# Antibody Fv variants against an XRE family transcriptional regulator from Chitinophagaceae

Target sequence: MNKEKRQKLIKQMIDKGDITLFKEIFDFYDITPVILHLKTNHATLTSHINNPSRLRMGKIISIADYFGVDDFKMITIVYNQIQAERKSKRRK

Starting Fv, with heavy (HC) and light (LC) chains each numbered sequentially: VH: QVQLLESGGGLVQPGRSLRLSCAASGFTLSDYSMHWVRQPPGKGLEWVSGSNSDGSLLVYADSVKGRFTISRDSAKNSLHLQMNSLRVEDTALYYCAKARLKDLNPYRINGLFAIWGQGTMVTVSS VL: AIRMTQSPSSLSASVGDRVTITCRASQSIDLFLNWYQQKPGKAPNLLIYAADKLQSGVPSRFSGSGSGTDFTLTISSLQPEDFATYYCQQSKETPYTFGGGTKVEIK

Predicted complex (target, then binder):
Amino acid sequence: MNKEKRQKLIKQMIDKGDITLFKEIFDFYDITPVILHLKTNHATLTSHINNPSRLRMGKIISIADYFGVDDFKMITIVYNQIQAERKSKRRK
Amino acid sequence: QVQLLESGGGLVQPGRSLRLSCAASGFTLSDYSMHWVRQPPGKGLEWVSGSNSDGSLLVYADSVKGRFTISRDSAKNSLHLQMNSLRVEDTALYYCAKARLKDLNPYRINGLFAIWGQGTMVTVSS
Amino acid sequence: AIRMTQSPSSLSASVGDRVTITCRASQSIDLFLNWYQQKPGKAPNLLIYAADKLQSGVPSRFSGSGSGTDFTLTISSLQPEDFATYYCQQSKETPYTFGGGTKVEIK
């Protein structure tokens, strides 16, 4: 499947609510094209995927642009993961 | 090393009950969706039941709904399946399965089975 | 429930052959399609998730393709250890459902 077709599928999955956490995007989409788009490296983006509280707003918006997703929607799925991680720590 | 070990299977008559256990090691059970999947002898795989990470969402296949109850024991790091009113068609090897990724969403169950136990055999026969 | 139709139910192949197994969902499951390998007497093992992503430790001769309703598992050059039964499974929604399996045997 080509990159553009897969980007569109990811957008649809986010819009439908099938993806509700930031890291879930990367269950379905390769990290490399996003690394290139953000002009970053594998270690940095992997770190942010696992700890998105370190993402700057500008990068969140750039990722939203990459997938064609509304900025607020992308901010929400980043925030959802941050909150889920905080809840997981309290259970431990 | 991540491992799942099922136990509690056996030979029982129709209408009787069994309780299956799945001991988890090498990971914290409460971080993951967990599932029971069964396989009748010589046949394919059938999902039976699943639980999200904190047990707030429990789901069942229609064929077992009302008869089977999935549960967790966080103190023992174990998953359980209470099977009541057993039928001949429940005869199968029962696997415990762990979701691939941590389950961070309380409104979803992760249904991607990355780690499986070796199964425990349940035979329901007169 | 989403029905998964897997084809063929069995096949015979020689070492080195290209093998293709298909899986069709009764409704769109987007990319929520996974493939498992099961050897006799063993538990299933995850090969591919998200239609085409290889699980860690799975040889690169395994590949998946498809989206929506039609999916394919390909083994590019069959090896002796690949003789097994293969299952597709949808993880889009409960009840999670499997295809009927494809038994790959030595010719």
């Amino acid at each position: 499947m080509n990159k553009e077709k897969r980007q569109k599928l990811i957008k649809q999955m986010i819009d439908k609510g099938d993806i509700t956490l930031f890291k879930e995007i990367f269950d379905f989409y390769d990290i490399t094209p996003v690394i290139l788009h953000l002009k970053t490296n594998h270690a940095t983006l992997t770190s942010h995927i696992n700890n998105p509280s370190r993402l700057r707003m500008g990068k969140i918006i750039s990722i939203a642009d990459y997938f064609g997703v509304d900025d607020f929607k992308m901010i929400t799925i980043v925030y959802n993961q941050i909150q889920a991680e905080r809840k997981s720590k309290r259970r431990k | 090393q991540v491992q799942l070990l099922e136990s509690g299977g056996g030979l029982v008559q129709p209408g009787r009950s069994l309780r299956l256990s799945c001991a988890a090691s090498g990971f914290t059970l409460s971080d993951y969706s967990m599932h029971w999947v069964r396989q009748p002898p010589g046949k394919g795989l059938e999902w039976v039941s699943g639980s999200n990470s904190d047990g707030s969402l429990l789901v069942y296949a229609d064929s077992v709904k009302g008869r089977f109850t999935i549960s967790r024991d966080s103190a023992k790091n174990s998953l359980h399946l209470q099977m009541n009113s057993l039928r001949v068609e429940d005869t199968a090897l029962y696997y415990c399965a762990k979701a691939r990724l941590k389950d961070l969403n309380p409104y979803r169950i992760n249904g991607l089975f990355a780690i499986w136990g070796q199964g425990t055999m349940v035979t329901v026969s007169s | 429930a989403i029905r998964m139709t897997q084809s063929p139910s069995s096949l015979s192949a020689s070492v080195g052959d290209r093998v293709t197994i298909t899986c069709r969902a009764s409704q769109s499951i987007d990319l929520f399609l996974n493939w498992y390998q099961q050897k006799p007497g063993k538990a299933p093992n995850l090969l591919i998730y998200a239609a085409d992503k290889l699980q860690s430790g799975v040889p690169s001769r395994f590949s998946g393709s498809g989206s929506g309703t039609d999916f394919t598992l390909t083994i590019s050059s069959l090896q002796p250890e690949d003789f097994a039964t293969y299952y597709c499974q949808q993880s889009k929604e409960t009840p999670y459902t499997f295809g009927g399996g494809t038994k790959v045997e030595i010719k």

All structures and binding changes are computed predictions rather than measurements.

## 1. LC p.Lys53Ile

Summary for LC p.Lys53Ile: a predicted improvement. In CDR-L2, lysine lies against target Asp27 and Phe28 and forms a salt bridge with target Asp30. Isoleucine packs against target Arg6 and Phe28, suggesting that nonpolar contact suits this site, although the pose also shifts and CDR-H3 contacts rearrange. This candidate becomes the baseline.

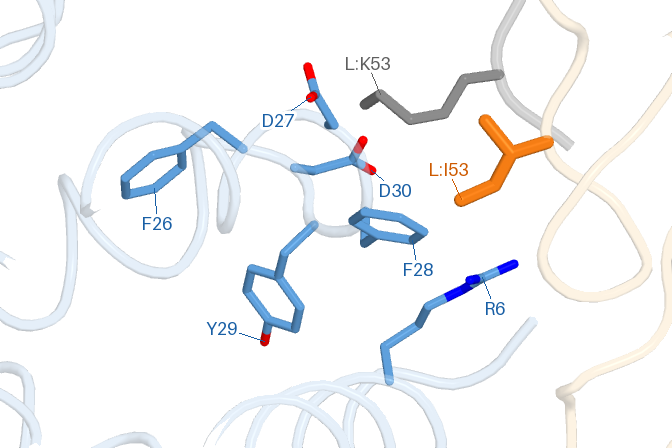
LC p.Lys53Ile near target Arg6, Asp27, Phe28 and Asp30, with the old side chain gray, the new one orange and target residues blue. Each close-up shows one of several predicted models, with close polar atoms joined by dashes; the text follows the consensus of the predictions, so the two can differ.

## 2. LC p.Leu31Tyr

Of the baseline and LC p.Leu31Tyr, the better predicted binder is the baseline, by far. This CDR-L1 leucine contacts target Met1, Lys5 and Leu9. Tyrosine may be too bulky here, but the candidate cannot be placed reliably, so the cause is uncertain.

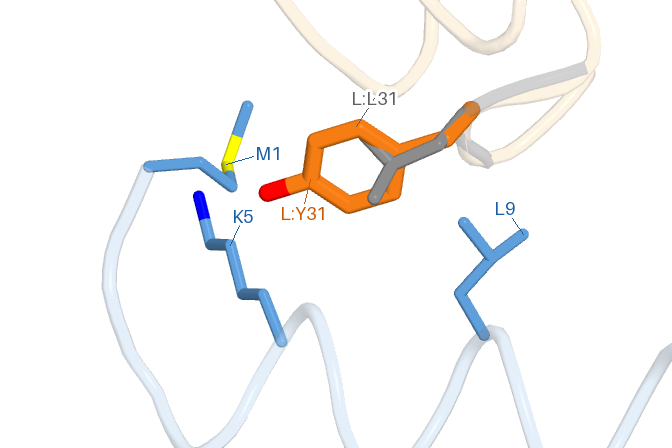
LC p.Leu31Tyr, overlaid on the baseline pose, near target Met1, Lys5 and Leu9.

## 3. LC p.Tyr49Trp

Result for LC p.Tyr49Trp: a predicted loss of affinity. The framework tyrosine hydrogen-bonds to the backbone of target Asp27 and rests on target Phe28. Tryptophan contacts target Met13 and Phe28 but loses that bond, and the salt bridge from HC Arg100 to target Asp27 disappears. Added bulk apparently does not compensate.

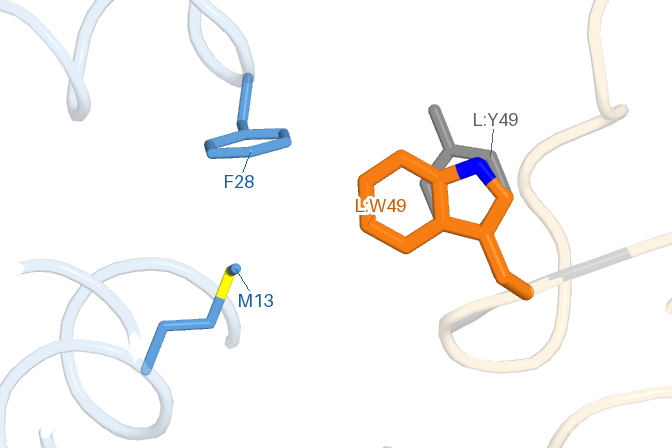
LC p.Tyr49Trp near target Met13 and Phe28, with the baseline overlaid on the new pose.

## 4. LC p.Ile53Gln

Summary for LC p.Ile53Gln: a large predicted setback. Isoleucine's packing against target Arg6 and Phe28 gives way to a model with no dependable binding pose. Like the original lysine, glutamine has a polar tip, which probably suits this patch less well.

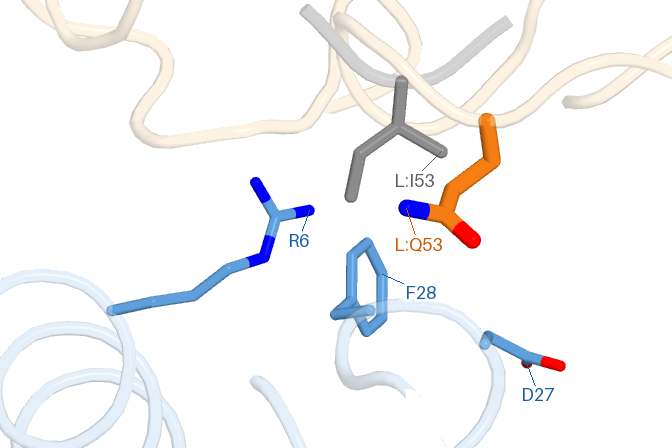
LC p.Ile53Gln near target Arg6, Asp27 and Phe28.

## 5. HC p.Leu101Trp

Between the baseline and HC p.Leu101Trp, the baseline is expected to bind better. This CDR-H3 leucine sits among target Asp18, Glu24 and Phe28. Tryptophan contacts target Asp27 instead, the pose moves, and HC Arg100 loses its salt bridge. The indole ring seems too large for leucine's site.

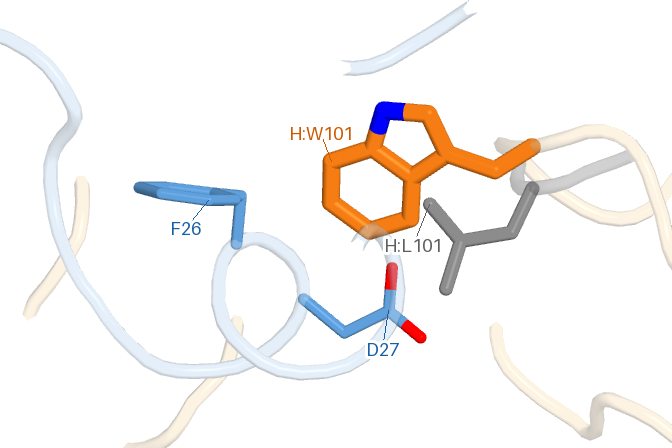
HC p.Leu101Trp near target Phe26 and Asp27, with the baseline overlaid on the new pose.

## 6. HC p.Asn110Leu

Result for HC p.Asn110Leu: essentially no predicted change in affinity. This CDR-H3 position exchanges a hydrogen bond to target Asp18 for packing against it, suggesting that the bond is dispensable. The baseline retains asparagine.

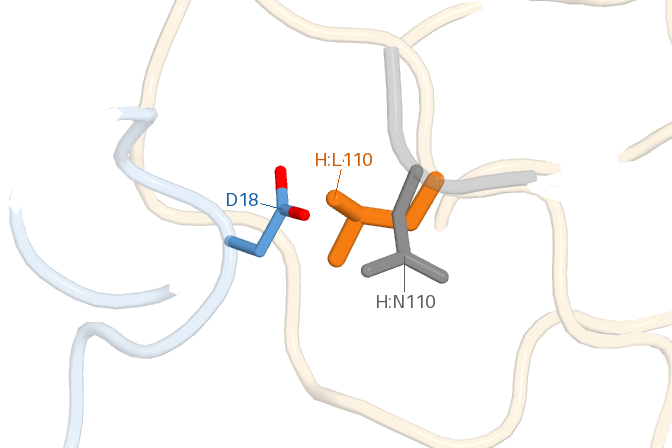
HC p.Asn110Leu beside target Asp18.

## 7. LC p.Lys92Tyr

Summary for LC p.Lys92Tyr: a predicted improvement. The CDR-L3 lysine only grazes target Lys16, which carries the same charge. Tyrosine packs against that residue and hydrogen-bonds to it through its own backbone. An uncharged ring plausibly suits the aliphatic stem of the target lysine. The replacement joins the baseline.

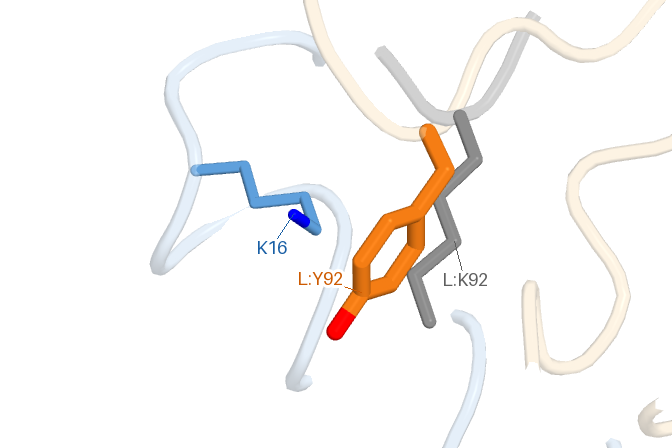
LC p.Lys92Tyr beside target Lys16.

## 8. LC p.Tyr49Arg

Of the baseline and LC p.Tyr49Arg, the baseline is much the better predicted binder. Arginine hydrogen-bonds to the backbone of target Phe26 and Asp27 but gives up tyrosine's contact with target Phe28. The pose shifts, pulling HC Leu101 from its site. Together with the tryptophan candidate, this suggests that both tyrosine's ring and its hydroxyl matter.

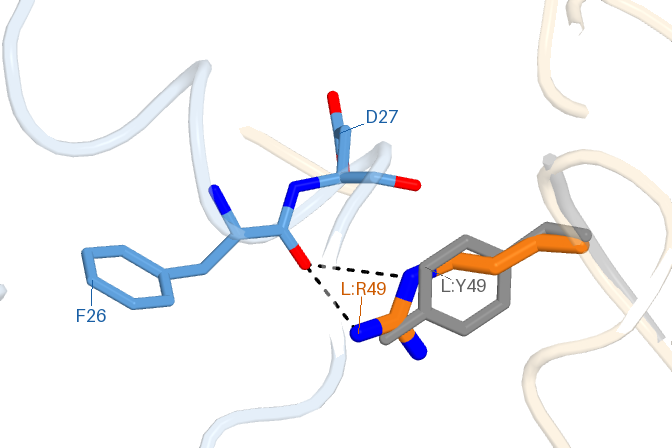
LC p.Tyr49Arg near target Phe26 and Asp27, with the baseline overlaid on the new pose.

## 9. LC p.Asp30Thr

Result for LC p.Asp30Thr: a predicted loss of affinity. Both residues at this CDR-L1 position contact and hydrogen-bond to target Gln12. HC Asn110 loses its bond to target Asp18, but that bond seemed dispensable earlier, so the contacts leave the result unexplained.

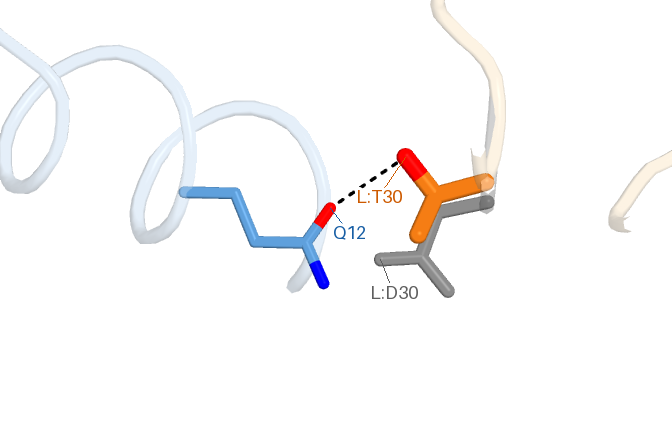
LC p.Asp30Thr beside target Gln12.

## 10. HC p.Leu112Tyr

Summary for HC p.Leu112Tyr: a predicted setback. The CDR-H3 leucine rests on target Phe28, whereas tyrosine meets target Met13, and LC Leu31 loses contact with target Met1. The smaller aliphatic side chain appears to fit better beside target Phe28.

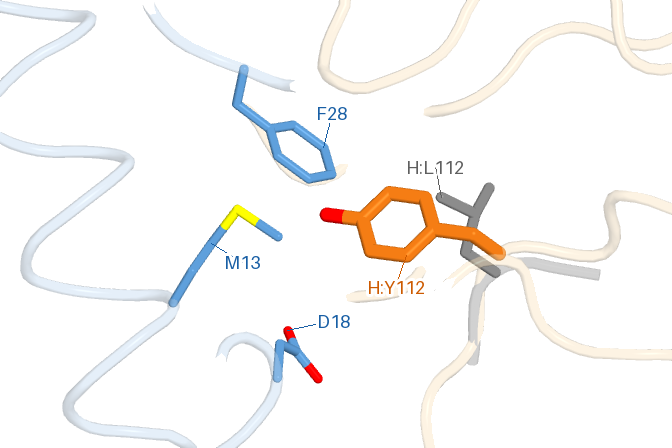
HC p.Leu112Tyr near target Met13, Asp18 and Phe28.

## 11. HC p.Leu101Ile

Compared with HC p.Leu101Ile, the baseline is predicted to bind far better. Isoleucine keeps leucine's contact with target Phe28 but not those with target Asp18 and Glu24, and HC Lys102 loses its backbone bond to target Thr20. As the two side chains are isomers, the position of the branch probably matters.

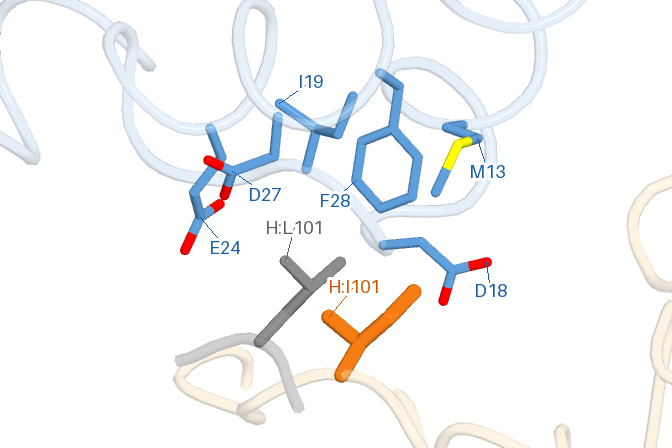
HC p.Leu101Ile near target Asp18, Glu24 and Phe28.

## 12. LC p.Tyr92Glu

Result for LC p.Tyr92Glu: a predicted loss of affinity. Glutamate forms a salt bridge with target Lys16 in place of tyrosine's packing and backbone hydrogen bond. Charge pairing seems to be worth less here than close contact.

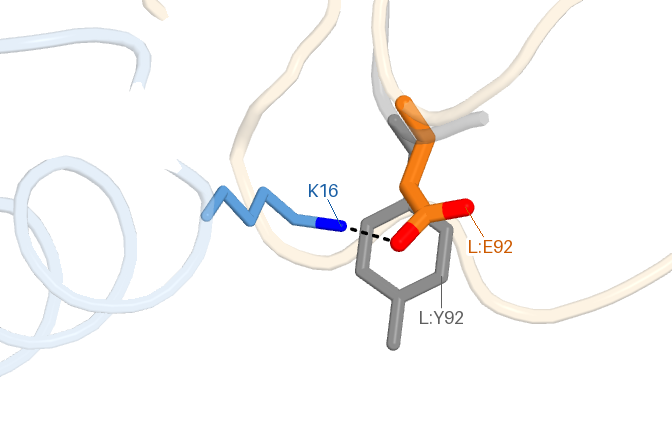
LC p.Tyr92Glu beside target Lys16.

## 13. HC p.Lys102Tyr

Summary for HC p.Lys102Tyr: a predicted improvement. This CDR-H3 position keeps its backbone hydrogen bonds to target Thr20 and Glu24 and its contact with target Leu21, while the ring adds target Ala84. In CDR-H1, HC Asp31 gains salt bridges to target Lys87 and Arg91. The broader interface likely explains the gain, and the replacement is carried forward.

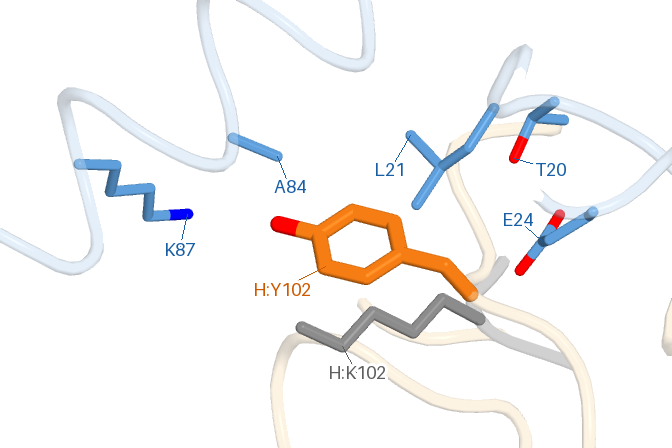
HC p.Lys102Tyr near target Thr20, Leu21, Glu24, Ala84 and Lys87.

## 14. HC p.Asn105Tyr

Of the baseline and HC p.Asn105Tyr, the better predicted binder is the candidate. The CDR-H3 asparagine touches target Gly17 and hydrogen-bonds to the backbone of target Lys16 and Gly17. Tyrosine trades those bonds for one to target Asn80 and covers target Gly17 and Thr20. Its length apparently lets it bridge a target loop and helix. This candidate becomes the baseline.

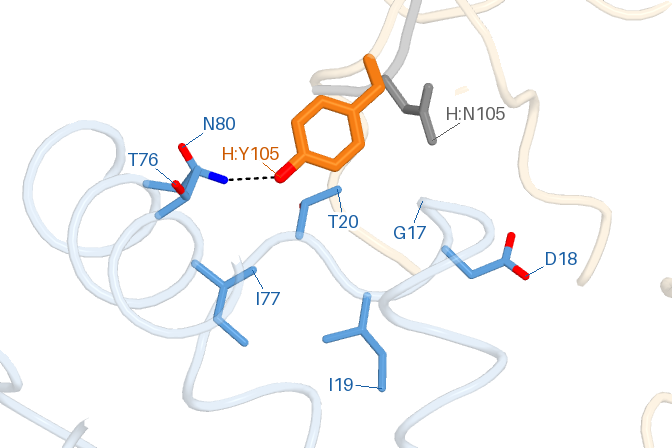
HC p.Asn105Tyr near target Gly17, Thr20 and Asn80.

## 15. HC p.Leu101Lys

Result for HC p.Leu101Lys: a large predicted loss of affinity. Lysine abandons leucine's contacts with target Asp18, Glu24 and Phe28 and only brushes target Asp27. The pose changes, and HC Asp31 loses its salt bridge to target Lys87. Despite its acidic residues, this site seems to require nonpolar packing.

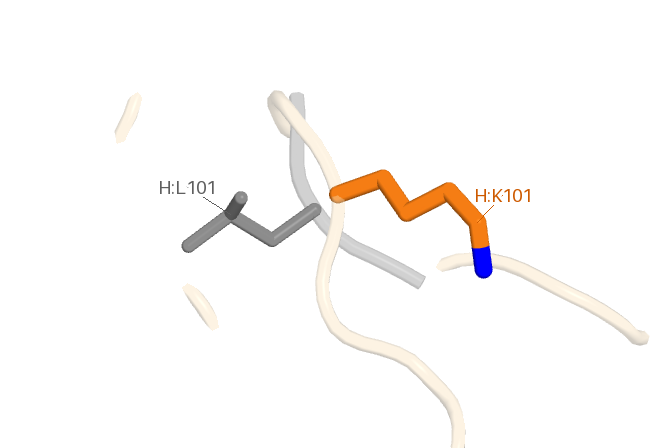
HC p.Leu101Lys, with the baseline overlaid on the new pose and no target residue near enough to draw.

## 16. LC p.Tyr92Lys

Summary for LC p.Tyr92Lys: a predicted setback. Restoring lysine keeps the backbone hydrogen bond to target Lys16, but both this position and LC Phe32 stop packing against it. This points to side-chain contact as the source of tyrosine's advantage.

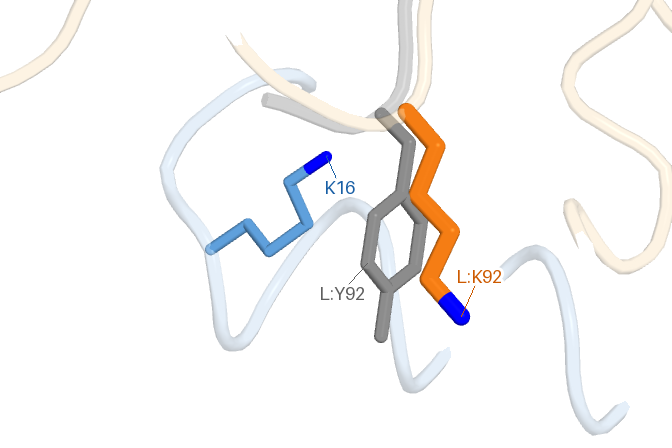
LC p.Tyr92Lys beside target Lys16.

## 17. HC p.Leu101Ser

Between the baseline and HC p.Leu101Ser, the baseline is expected to bind much better. Serine hydrogen-bonds to the backbone of target Asp18 but loses leucine's packing against target Asp18, Glu24 and Phe28. With other contacts preserved, the unfilled space is the likely cause.

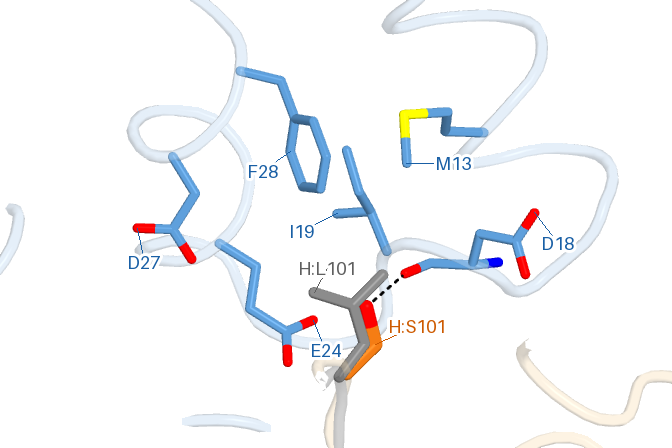
HC p.Leu101Ser near target Asp18, Glu24 and Phe28.

## 18. LC p.Tyr92Phe

Result for LC p.Tyr92Phe: essentially no predicted change in affinity. Phenylalanine reproduces both the packing and the backbone hydrogen bond with target Lys16, so the hydroxyl appears unnecessary. The baseline retains tyrosine.

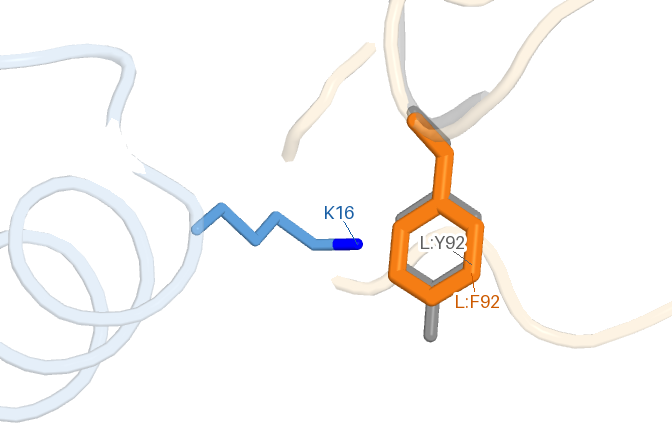
LC p.Tyr92Phe beside target Lys16.

## Final design and target preferences

The best design carries HC p.Lys102Tyr + p.Asn105Tyr and LC p.Lys53Ile + p.Lys92Tyr. It has a confidently modelled interface and is predicted to bind far better than the starting Fv.

Final sequence: VH: QVQLLESGGGLVQPGRSLRLSCAASGFTLSDYSMHWVRQPPGKGLEWVSGSNSDGSLLVYADSVKGRFTISRDSAKNSLHLQMNSLRVEDTALYYCAKARLYDLYPYRINGLFAIWGQGTMVTVSS VL: AIRMTQSPSSLSASVGDRVTITCRASQSIDLFLNWYQQKPGKAPNLLIYAADILQSGVPSRFSGSGSGTDFTLTISSLQPEDFATYYCQQSYETPYTFGGGTKVEIK

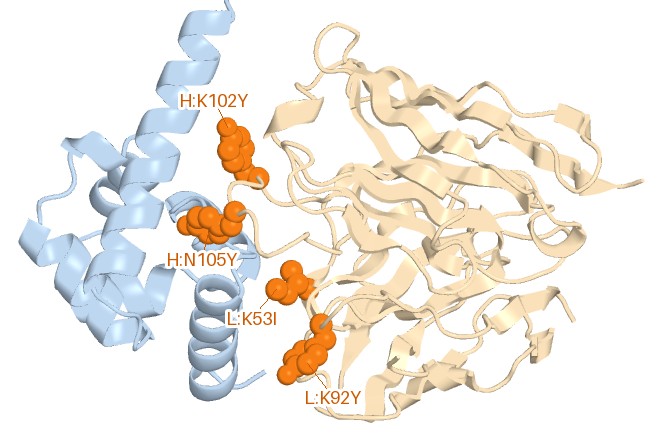
The final complex, with the target pale blue, the binder pale orange and side chains differing from the start as orange spheres.

The predictions favor closely fitted packing around target Phe28: leucine at HC 101 and HC 112, isoleucine at LC 53, and tyrosine at LC 49, which also bonds to the target backbone. HC 101 appears especially selective, since larger, smaller, charged and isomeric replacements all lower predicted affinity.

Around this patch, the models favor tyrosine at HC 102 against target Leu21 and Ala84, tyrosine at HC 105 reaching target Asn80, and either tyrosine or phenylalanine at LC 92 against target Lys16. Leucine at LC 31 and aspartate at LC 30 each outperform the one alternative tried, while HC 110 accepts asparagine or leucine. Salt bridges from HC Asp31, HC Arg100 and HC Arg108 also feature in the interface, but these positions are untested.

The predictions disfavor bulky rings in place of the interface leucines, polar side chains at HC 101 or LC 53, and any of the tested trades of packing for charge.